The target is an antitoxin Xre/MbcA/ParS-like toxin-binding domain-containing protein from Phyllobacteriaceae, and the chain used here may be a single domain of it. Its site is mostly helical, with a loop alongside, and the binder is a nanobody (VHH).

Target sequence: MTVRAETAVINSLKSSGFTLPEITRLVVSKRSLERRQQNREPLSATESDRALRLSRIHDHAVRVFGSAEKANRWLRKPSRALDGVVPLDLLASETGAHIVDSELHAIDHGMFA

Starting nanobody: QVQLVESGGGLVQAGASLRLSCAASGSFDGIKILAMGWYRQAPGKQRELVAAIDDGNGYTNYADSVKGRFTISRDRAKNMVYLQMNSLKPEDTAVYYCNFAMIKRRRLIESWGQGTQVTVSS

Predicted complex (target, then binder):
Amino acid sequence: MTVRAETAVINSLKSSGFTLPEITRLVVSKRSLERRQQNREPLSATESDRALRLSRIHDHAVRVFGSAEKANRWLRKPSRALDGVVPLDLLASETGAHIVDSELHAIDHGMFA
Amino acid sequence: QVQLVESGGGLVQAGASLRLSCAASGSFDGIKILAMGWYRQAPGKQRELVAAIDDGNGYTNYADSVKGRFTISRDRAKNMVYLQMNSLKPEDTAVYYCNFAMIKRRRLIESWGQGTQVTVSS
């Protein structure tokens, strides 16, 4: 990804239900976010990819569960299918996010079969 | 602890095929493998996910630019992951890295290989 997102995307993530501690853990450090906001600087390409990752997974979960409230609850609850891992914690990488996508896909198909 | 070694890169002409391999070795004590991925990084560009596979159920995902041409697979018994790359294009030129996403003590950990160069000439 070559596009750098504006820091306003952080507000969009907050509106989706991500807390600032979660965002600073998964997307952009608190120090870097403060500096970029102060300097009116966009997120880096890497930080932008991380923000889009969270948005993509959240959208997928909303489609599967039918509401943002249910999606946000599932993302933060230890998952038996994932051996007790919290799905949100896997979003630290694209490979980890693939596991969350895989589980959402499995839930979606099992829910409709 | 877990070490990854890629192999199979090289210089090829456009239209050719290559198969990348990634061997995992070392200690897997207390570790559960969840997924494996292949990433690539071209000069001056950001590293990007090319393909990923869920180790459990085999669910795969591909970058749009490689869909239909590349296939990720794994051998669970040998802790190997492969990337079959067909119909190679100059745009596929990059260093390719394998990655394992694993859990230890309920935390995501990742291992990365050193990378293998793939160069596709026109």
């Amino acid at each position: 990804m070559t596009v750098r997102a504006e820091t306003a995307v952080i507000n969009s993530l907050k509106s989706s239900g991500f807390t600032l501690p979660e965002i600073t853990r998964l997307v952009v450090s608190k120090r870097s976010l403060e500096r970029r906001q102060q300097n009116r600087e966009p997120l880096s390409a890497t930080e932008s990819d991380r923000a889009l990752r969270l948005s993509r997974i959240h959208d997928h979960a909303v489609r599967v569960f039918g509401s943002a409230e249910k999606a946000n609850r599932w993302l933060r609850k230890p998952s038996r299918a994932l051996d007790g891992v919290v799905p949100l914690d896997l979003l630290a990488s694209e490979t980890g996010a693939h596991i969350v996508d895989s589980e959402l896909h499995a839930i979606d198909h099992g829910m409709f079969a | 602890q877990v070490q990854l070694v890629e192999s199979g890169g090289g210089l090829v002409q456009a239209g050719a095929s290559l198969r990348l391999s990634c061997a995992a070795s070392g200690s897997f004590d207390g570790i559960k493998i969840l997924a494996m991925g292949w990433y690539r990084q071209a000069p001056g560009k950001q590293r990007e996910l090319v393909a990923a596979i869920d180790d459990g159920n085999g669910y795969t995902n591909y970058a749009d630019s490689v869909k239909g041409r590349f296939t990720i697979s794994r051998d669970r018994a040998k802790n190997m992951v492969y990337l079959q790359m067909n119909s190679l294009k100059p745009e596929d030129t990059a260093v390719y890295y394998c990655n394992f996403a694993m859990i230890k003590r309920r935390r995501l950990i990742e291992s990365w290989g050193q990378g293998t160069q793939v160069t596709v000439s026109s």

Every structure and every statement about binding here comes from computation, not experiment. Residues are numbered sequentially along each chain, not by an antibody scheme.

In the starting model, target T95 hydrogen bonds with binder Y39 and N99. The nanobody's CDR1 covers target I99 and reaches D83, CDR2 follows the target helix along H98, S102 and H105, and CDR3 meets target V85, L90 and S93. Framework residues add contacts with target T46, D49 and E94. Each variant is built from and compared with the reference, the best design so far, which is initially the starting nanobody.

Variant 1, A35->Y + T60->W + E110->T, ranks far lower. In the reference, the small A35 of CDR1 rests against target I99, T60 of CDR2 grazes target H98, and E110 of CDR3 hydrogen bonds to target S93. The variant cannot be placed reliably on the target, so crowding by the tyrosine and loss of the hydrogen bond are only possible causes.

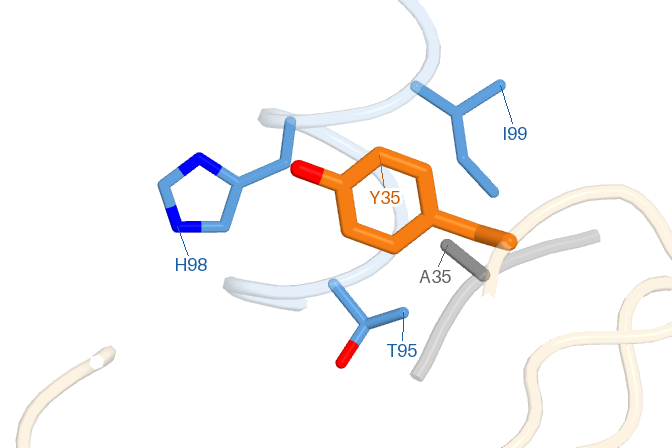
Binder A35->Y beside target T95, H98 and I99, with the old side chain in gray, the new one in orange and target residues in blue. Each close-up shows one of several predicted models, with close polar atoms joined by dashes; the text goes by what most predictions agree on, which may be fewer bonds.

Variant 2 carries D55->N, and computed binding goes up. Neither side chain at this CDR2 position keeps a contact with the target, but the neighboring binder D54 now packs against target I99. Removing a negative charge next to D54 may help the loop settle against a fairly acidic site, although any such effect is indirect. This variant becomes the reference.

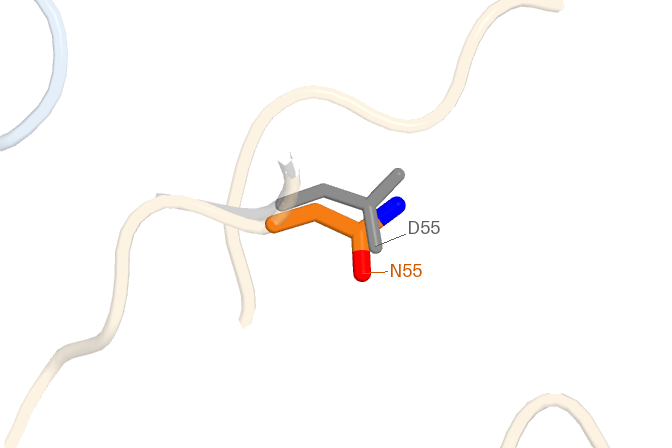
Binder D55->N, with no target residue near enough to be drawn.

With D54->Y in variant 3, computed binding goes down sharply. The CDR2 aspartate lies against target I99 and S102 and hydrogen bonds to S102. Tyrosine keeps the packing and extends it to target H98, but gives up that bond. The nanobody shifts, and its Y39 loses the hydrogen bonds to target T95 while its R47 gains a salt bridge with target E94. The new contacts apparently do not make up for the lost polar anchors.

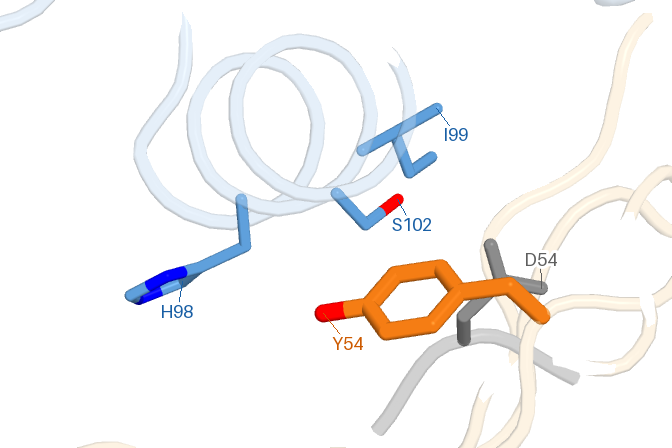
Binder D54->Y with target H98, I99 and S102.

Variant 4 combines K32->G + G37->R + L108->T and ranks far lower than the reference. The mutations remove the CDR1 lysine that pairs with target D83 and the CDR3 leucine that covers target L90. They also put a long, charged side chain where a CDR1 glycine skims target T95. Any of these could be costly, and the model gives no dependable placement from which to judge.

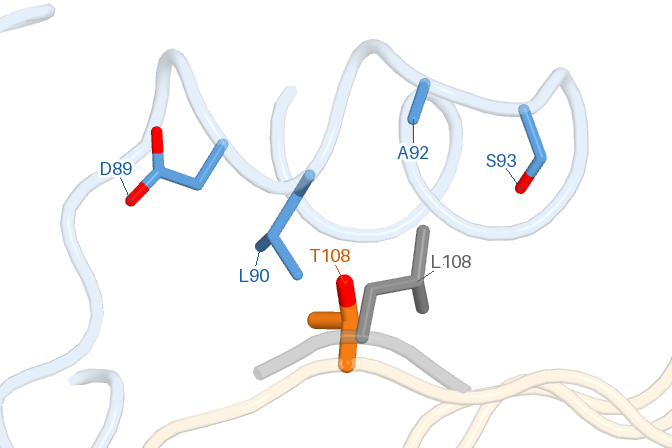
Binder L108->T near target D89, L90, A92 and S93, with the variant laid onto the earlier design's pose.

Y59->D, the only mutation in variant 5, sends computed binding far down. The CDR2 tyrosine spreads across target H98, D101, S102 and H105. Aspartate retains the backbone hydrogen bond to target H98 and adds a bond to S102, but the broad packing disappears, as does that of binder D54 against target S102. This helix face seems to favor an aromatic cover, and an acid may also sit poorly near target D101.

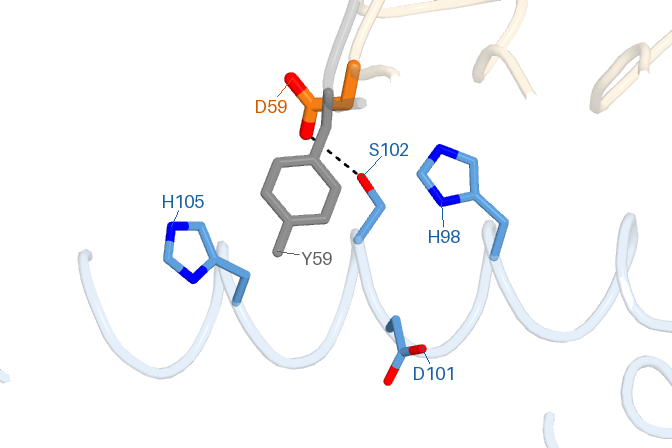
Binder Y59->D with target H98, D101, S102 and H105.

Variant 6, D54->T + N57->Q + A101->Y, ranks much lower. Both CDR2 mutations give up hydrogen bonds to target S102 and leave only glancing contacts. In CDR3, where alanine touches target T95, tyrosine also reaches L90, G96 and I99 and bonds to S93, while binder E110 loses its own bond to that serine. The lost polar contacts may outweigh the extra packing, but the three effects cannot be separated.

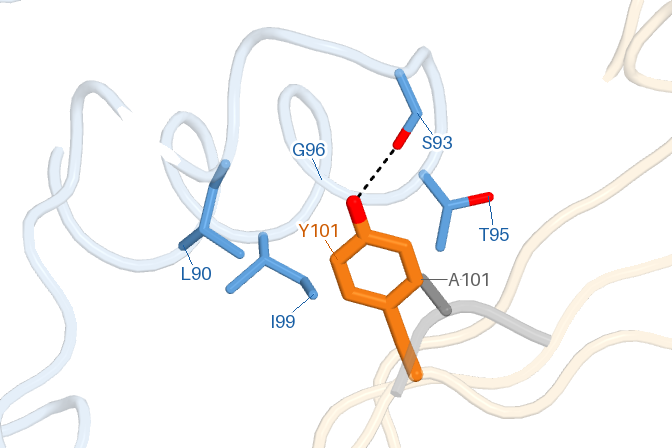
Binder A101->Y among target L90, S93, T95, G96 and I99.

For variant 7, Y59->W + N99->Y + L108->K, computed binding goes down steeply. In the reference, these residues respectively cover the helix around target H98, hydrogen bond to target T95 and lie against target L90. No trustworthy arrangement emerges for the variant. Larger rings at fitted positions and a charge against a hydrophobic leucine are all plausible liabilities.

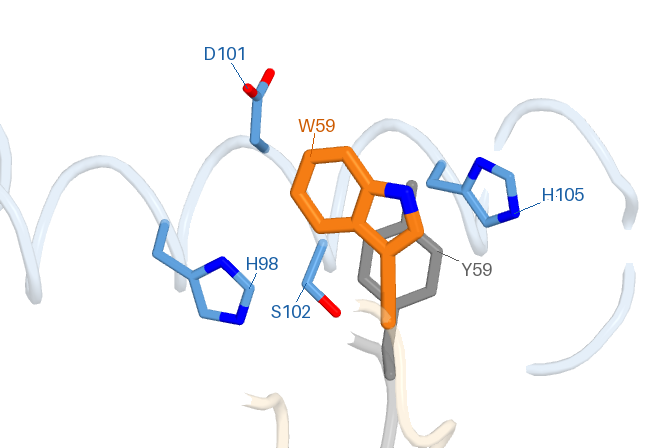
Binder Y59->W beside target H98, D101, S102 and H105.

Variant 8 introduces L34->E + A35->V + R106->V and ranks far lower. Both CDR1 positions still touch target I99, and the valines add packing, at position 35 with target H98 and at position 106 in CDR3 with target G84 and V85. However, the new glutamate lies close to target D83, and binder D54 loses contact with target I99. Repulsion between the glutamate and D83 is a likely contributor.

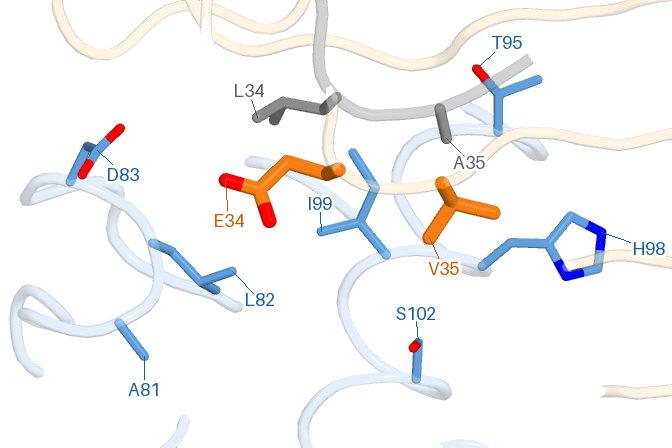
Binder L34->E + A35->V with target residues including D83, H98 and I99.

In variant 9, F28->T + A35->T + R106->K, computed binding goes down by a large margin. Binder position 28 has no lasting target contact before or after, and position 106 stays at the fringe of the target loop. Threonine at position 35 only brushes target I99, where alanine packs. Binder Y39 loses its bond to the target T95 backbone, and binder L49 moves from target E94 to H98. These changes suggest a disturbed fit, despite new contacts between binder E110 and target T95.

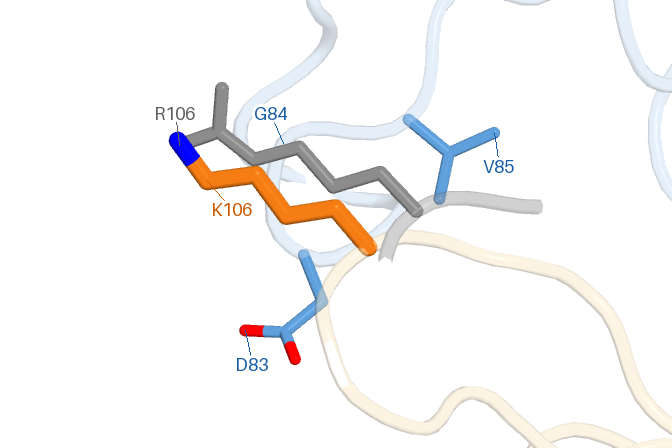
Binder R106->K near target D83, G84 and V85.

Variant 10, M36->S + N61->H + E110->L, also ranks far lower. Position 36 in CDR1 and position 61 in CDR2 remain in marginal contact with target T95 and H98, respectively. Leucine cannot reproduce the hydrogen bond from binder E110 to target S93, and framework Q46 loses its packing with target A45. The missing bond is the most direct explanation, though it is not tested alone.

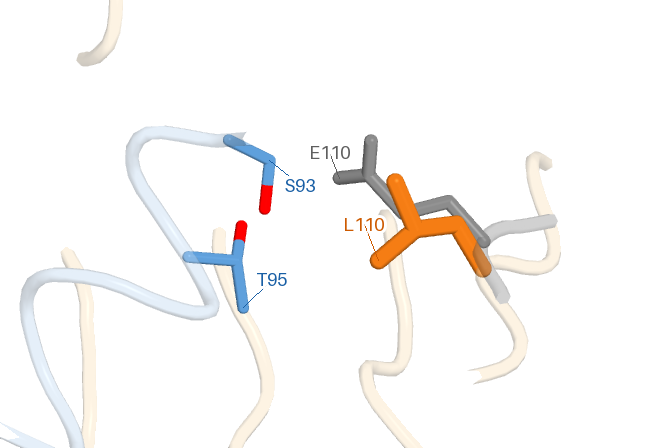
Binder E110->L with target S93 and T95.

L34->M + A52->K + Y59->S make up variant 11, whose computed binding goes far down. Methionine adds target L82 to the existing I99 contact, and the CDR2 lysine meets target H98 as alanine does. Serine, however, keeps none of the tyrosine's contacts. The nanobody shifts, and its K32 loses the salt bridge with target D83. The result agrees with variant 5 on the apparent value of the ring at binder position 59.

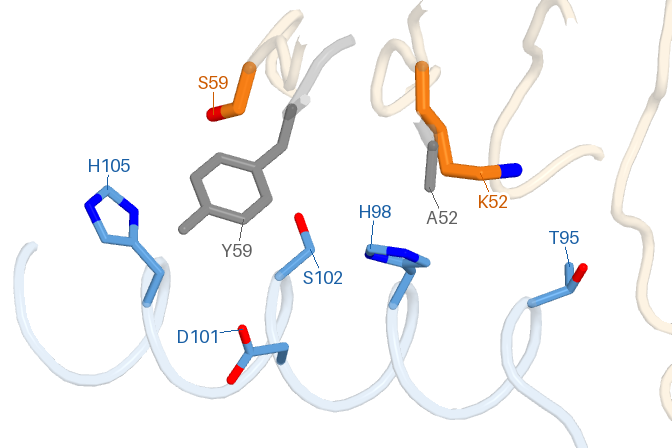
Binder Y59->S + A52->K with target T95, H98, D101, S102 and H105.

Variant 12, A35->Q + D54->N + Y59->S, ranks much lower than the reference. Glutamine still contacts target I99, but the nanobody changes position and both mutated CDR2 residues leave target S102. The asparagine only grazes target E103, and the serine lies against target M111. Binder Y39 also loses its bond to the target T95 backbone. Changing two CDR2 anchors together probably releases the loop from its place on the helix.

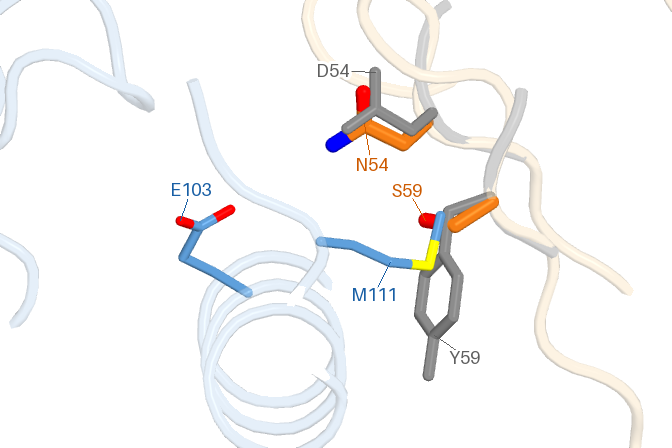
Binder Y59->S + D54->N with target E103 and M111, the old binder being laid onto the new pose.

With G37->E + T60->I + L108->P in variant 13, computed binding goes down heavily. The reference residues sit lightly against target T95 and H98 and more closely against L90, respectively. The variant has no reliable bound model, so its contacts are unknown. There may be too little room for glutamate at binder position 37, and proline may distort CDR3.

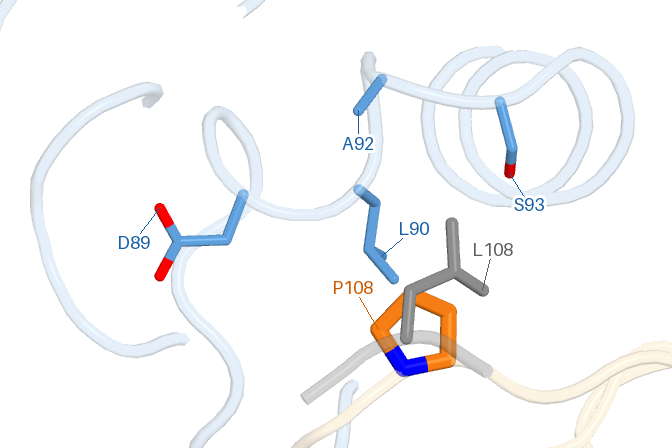
Binder L108->P near target D89, L90, A92 and S93.

Variant 14 carries I53->L + I103->V + E110->T and ranks far lower. Position 53 in CDR2 stays peripheral to target H98, and the CDR3 valine keeps the contact with target V85 while adding D83. The threonine, shorter than glutamate, makes no bond to target S93, and binder A101 loses its packing with target T95. As in variant 10, the loss of the S93 bond is a reasonable suspect.

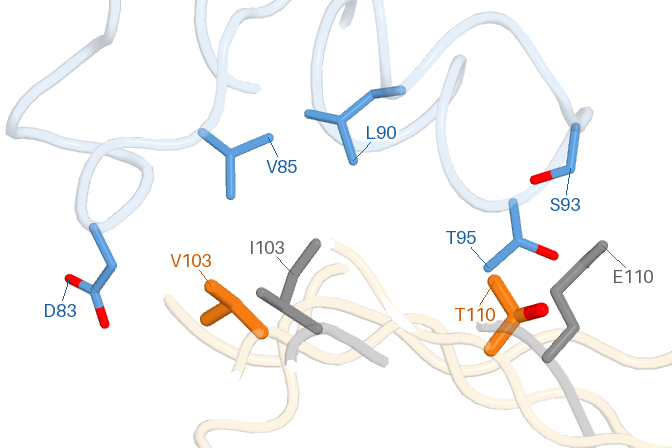
Binder I103->V + E110->T with target D83, V85, L90, S93 and T95.

Variant 15, D29->S + K32->R + L108->W, ranks higher. Position 29 in CDR1 makes no persistent contact in either form. Arginine preserves the salt bridge with target D83 and adds a hydrogen bond to the target A81 backbone. Tryptophan extends the leucine's contact with target L90 to V85 and G96, and binder I103 gains target L82 and D83. Fuller coverage of this patch plausibly outweighs the packing lost between binder D54 and target I99 and between binder A101 and target T95. No single mutation can be credited, and all three pass into the new reference.

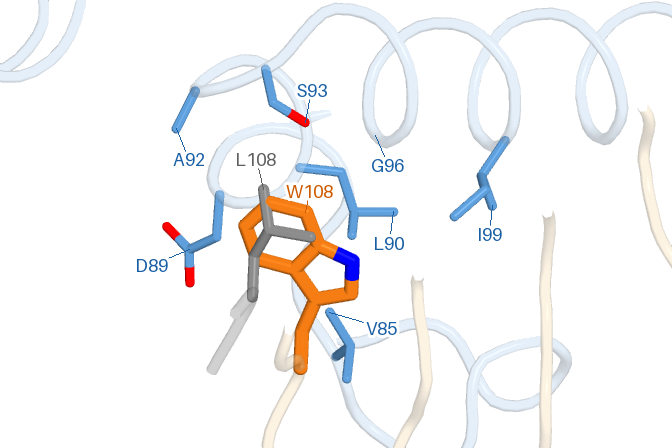
Binder L108->W among target residues including V85, D89, L90 and G96.

In variant 16, A35->G + M36->S + R105->G, computed binding goes up. Glycine at position 35 only skims target I99, position 36 stays marginal to target T95, and position 105 in CDR3 has no stable contact before or after. The gains appear elsewhere, as binder D54 returns to target I99 and binder W108 reaches target D89. Smaller side chains may let the loops seat better, but the contacts do not show which mutation matters. This variant becomes the reference.

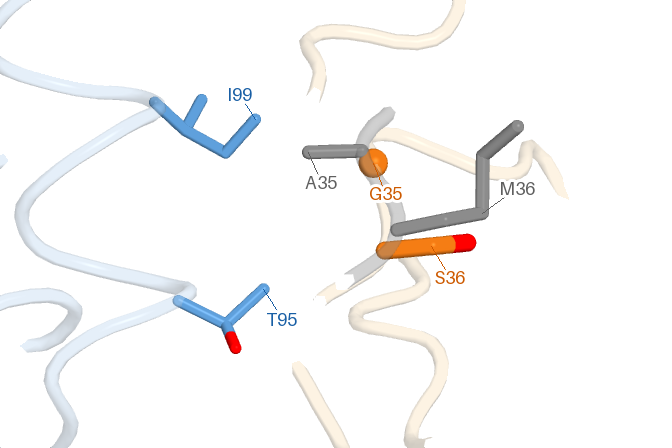
Binder A35->G + M36->S with target T95 and I99.

Variant 17, N61->Q, leaves computed binding about level. The longer CDR2 side chain packs against and hydrogen bonds to target H98, which asparagine hardly reaches. The contacts do not explain why this brings no benefit, and the mutation is not kept.

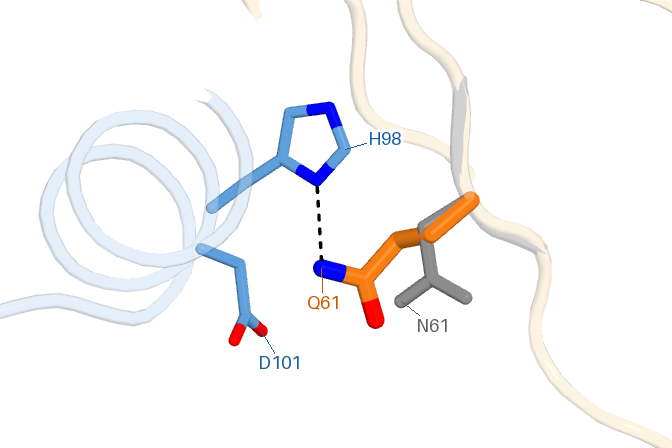
Binder N61->Q with target H98 and D101.

The best design overall is variant 16, which carries D29->S + K32->R + A35->G + M36->S + D55->N + R105->G + L108->W. It ranks far higher than the starting nanobody, and its interface is predicted with confidence.

Final nanobody: QVQLVESGGGLVQAGASLRLSCAASGSFSGIRILGSGWYRQAPGKQRELVAAIDNGNGYTNYADSVKGRFTISRDRAKNMVYLQMNSLKPEDTAVYYCNFAMIKGRRWIESWGQGTQVTVSS

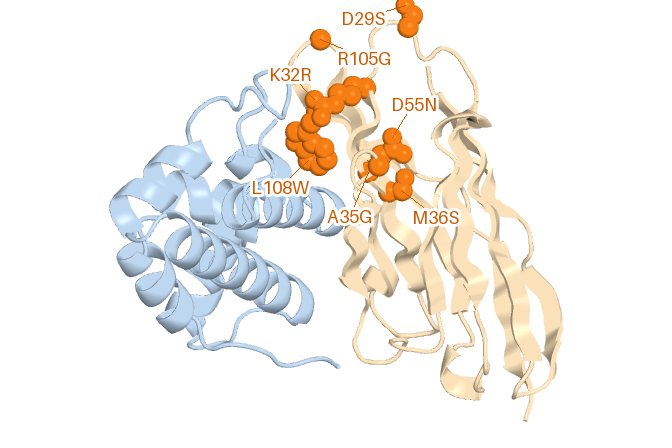
The whole final complex, with the target in pale blue, the binder in pale orange and the side chains that differ from the start as orange spheres.

The predictions favor a binder that holds the target helix with polar anchors and covers the neighboring surfaces with aromatic rings. The clearest evidence, from single mutations, supports tyrosine at binder position 59 across target H98, S102 and H105, aspartate at binder position 54 bonded to target S102, and neutral asparagine over aspartate at binder position 55. The best model also keeps hydrogen bonds from binder Y39 and N99 to target T95, binder N57 to target S102, binder E110 to target S93, and binder Q46 to target T46 and D49.

Combined mutations give less certain support to a large hydrophobic residue at binder position 108 over target V85, D89 and L90, and a positive one at binder position 32 facing target D83. They also point to nonpolar binder L34 and I103 against target I99 and V85, respectively, and to minimal side chains at binder positions 35 and 37. The predictions disfavor an acid near target D83, added bulk at binder positions 35 and 37, removal of the ring at binder position 59, and giving up the hydrogen bonds to target S93, T95 or S102 in exchange for extra packing.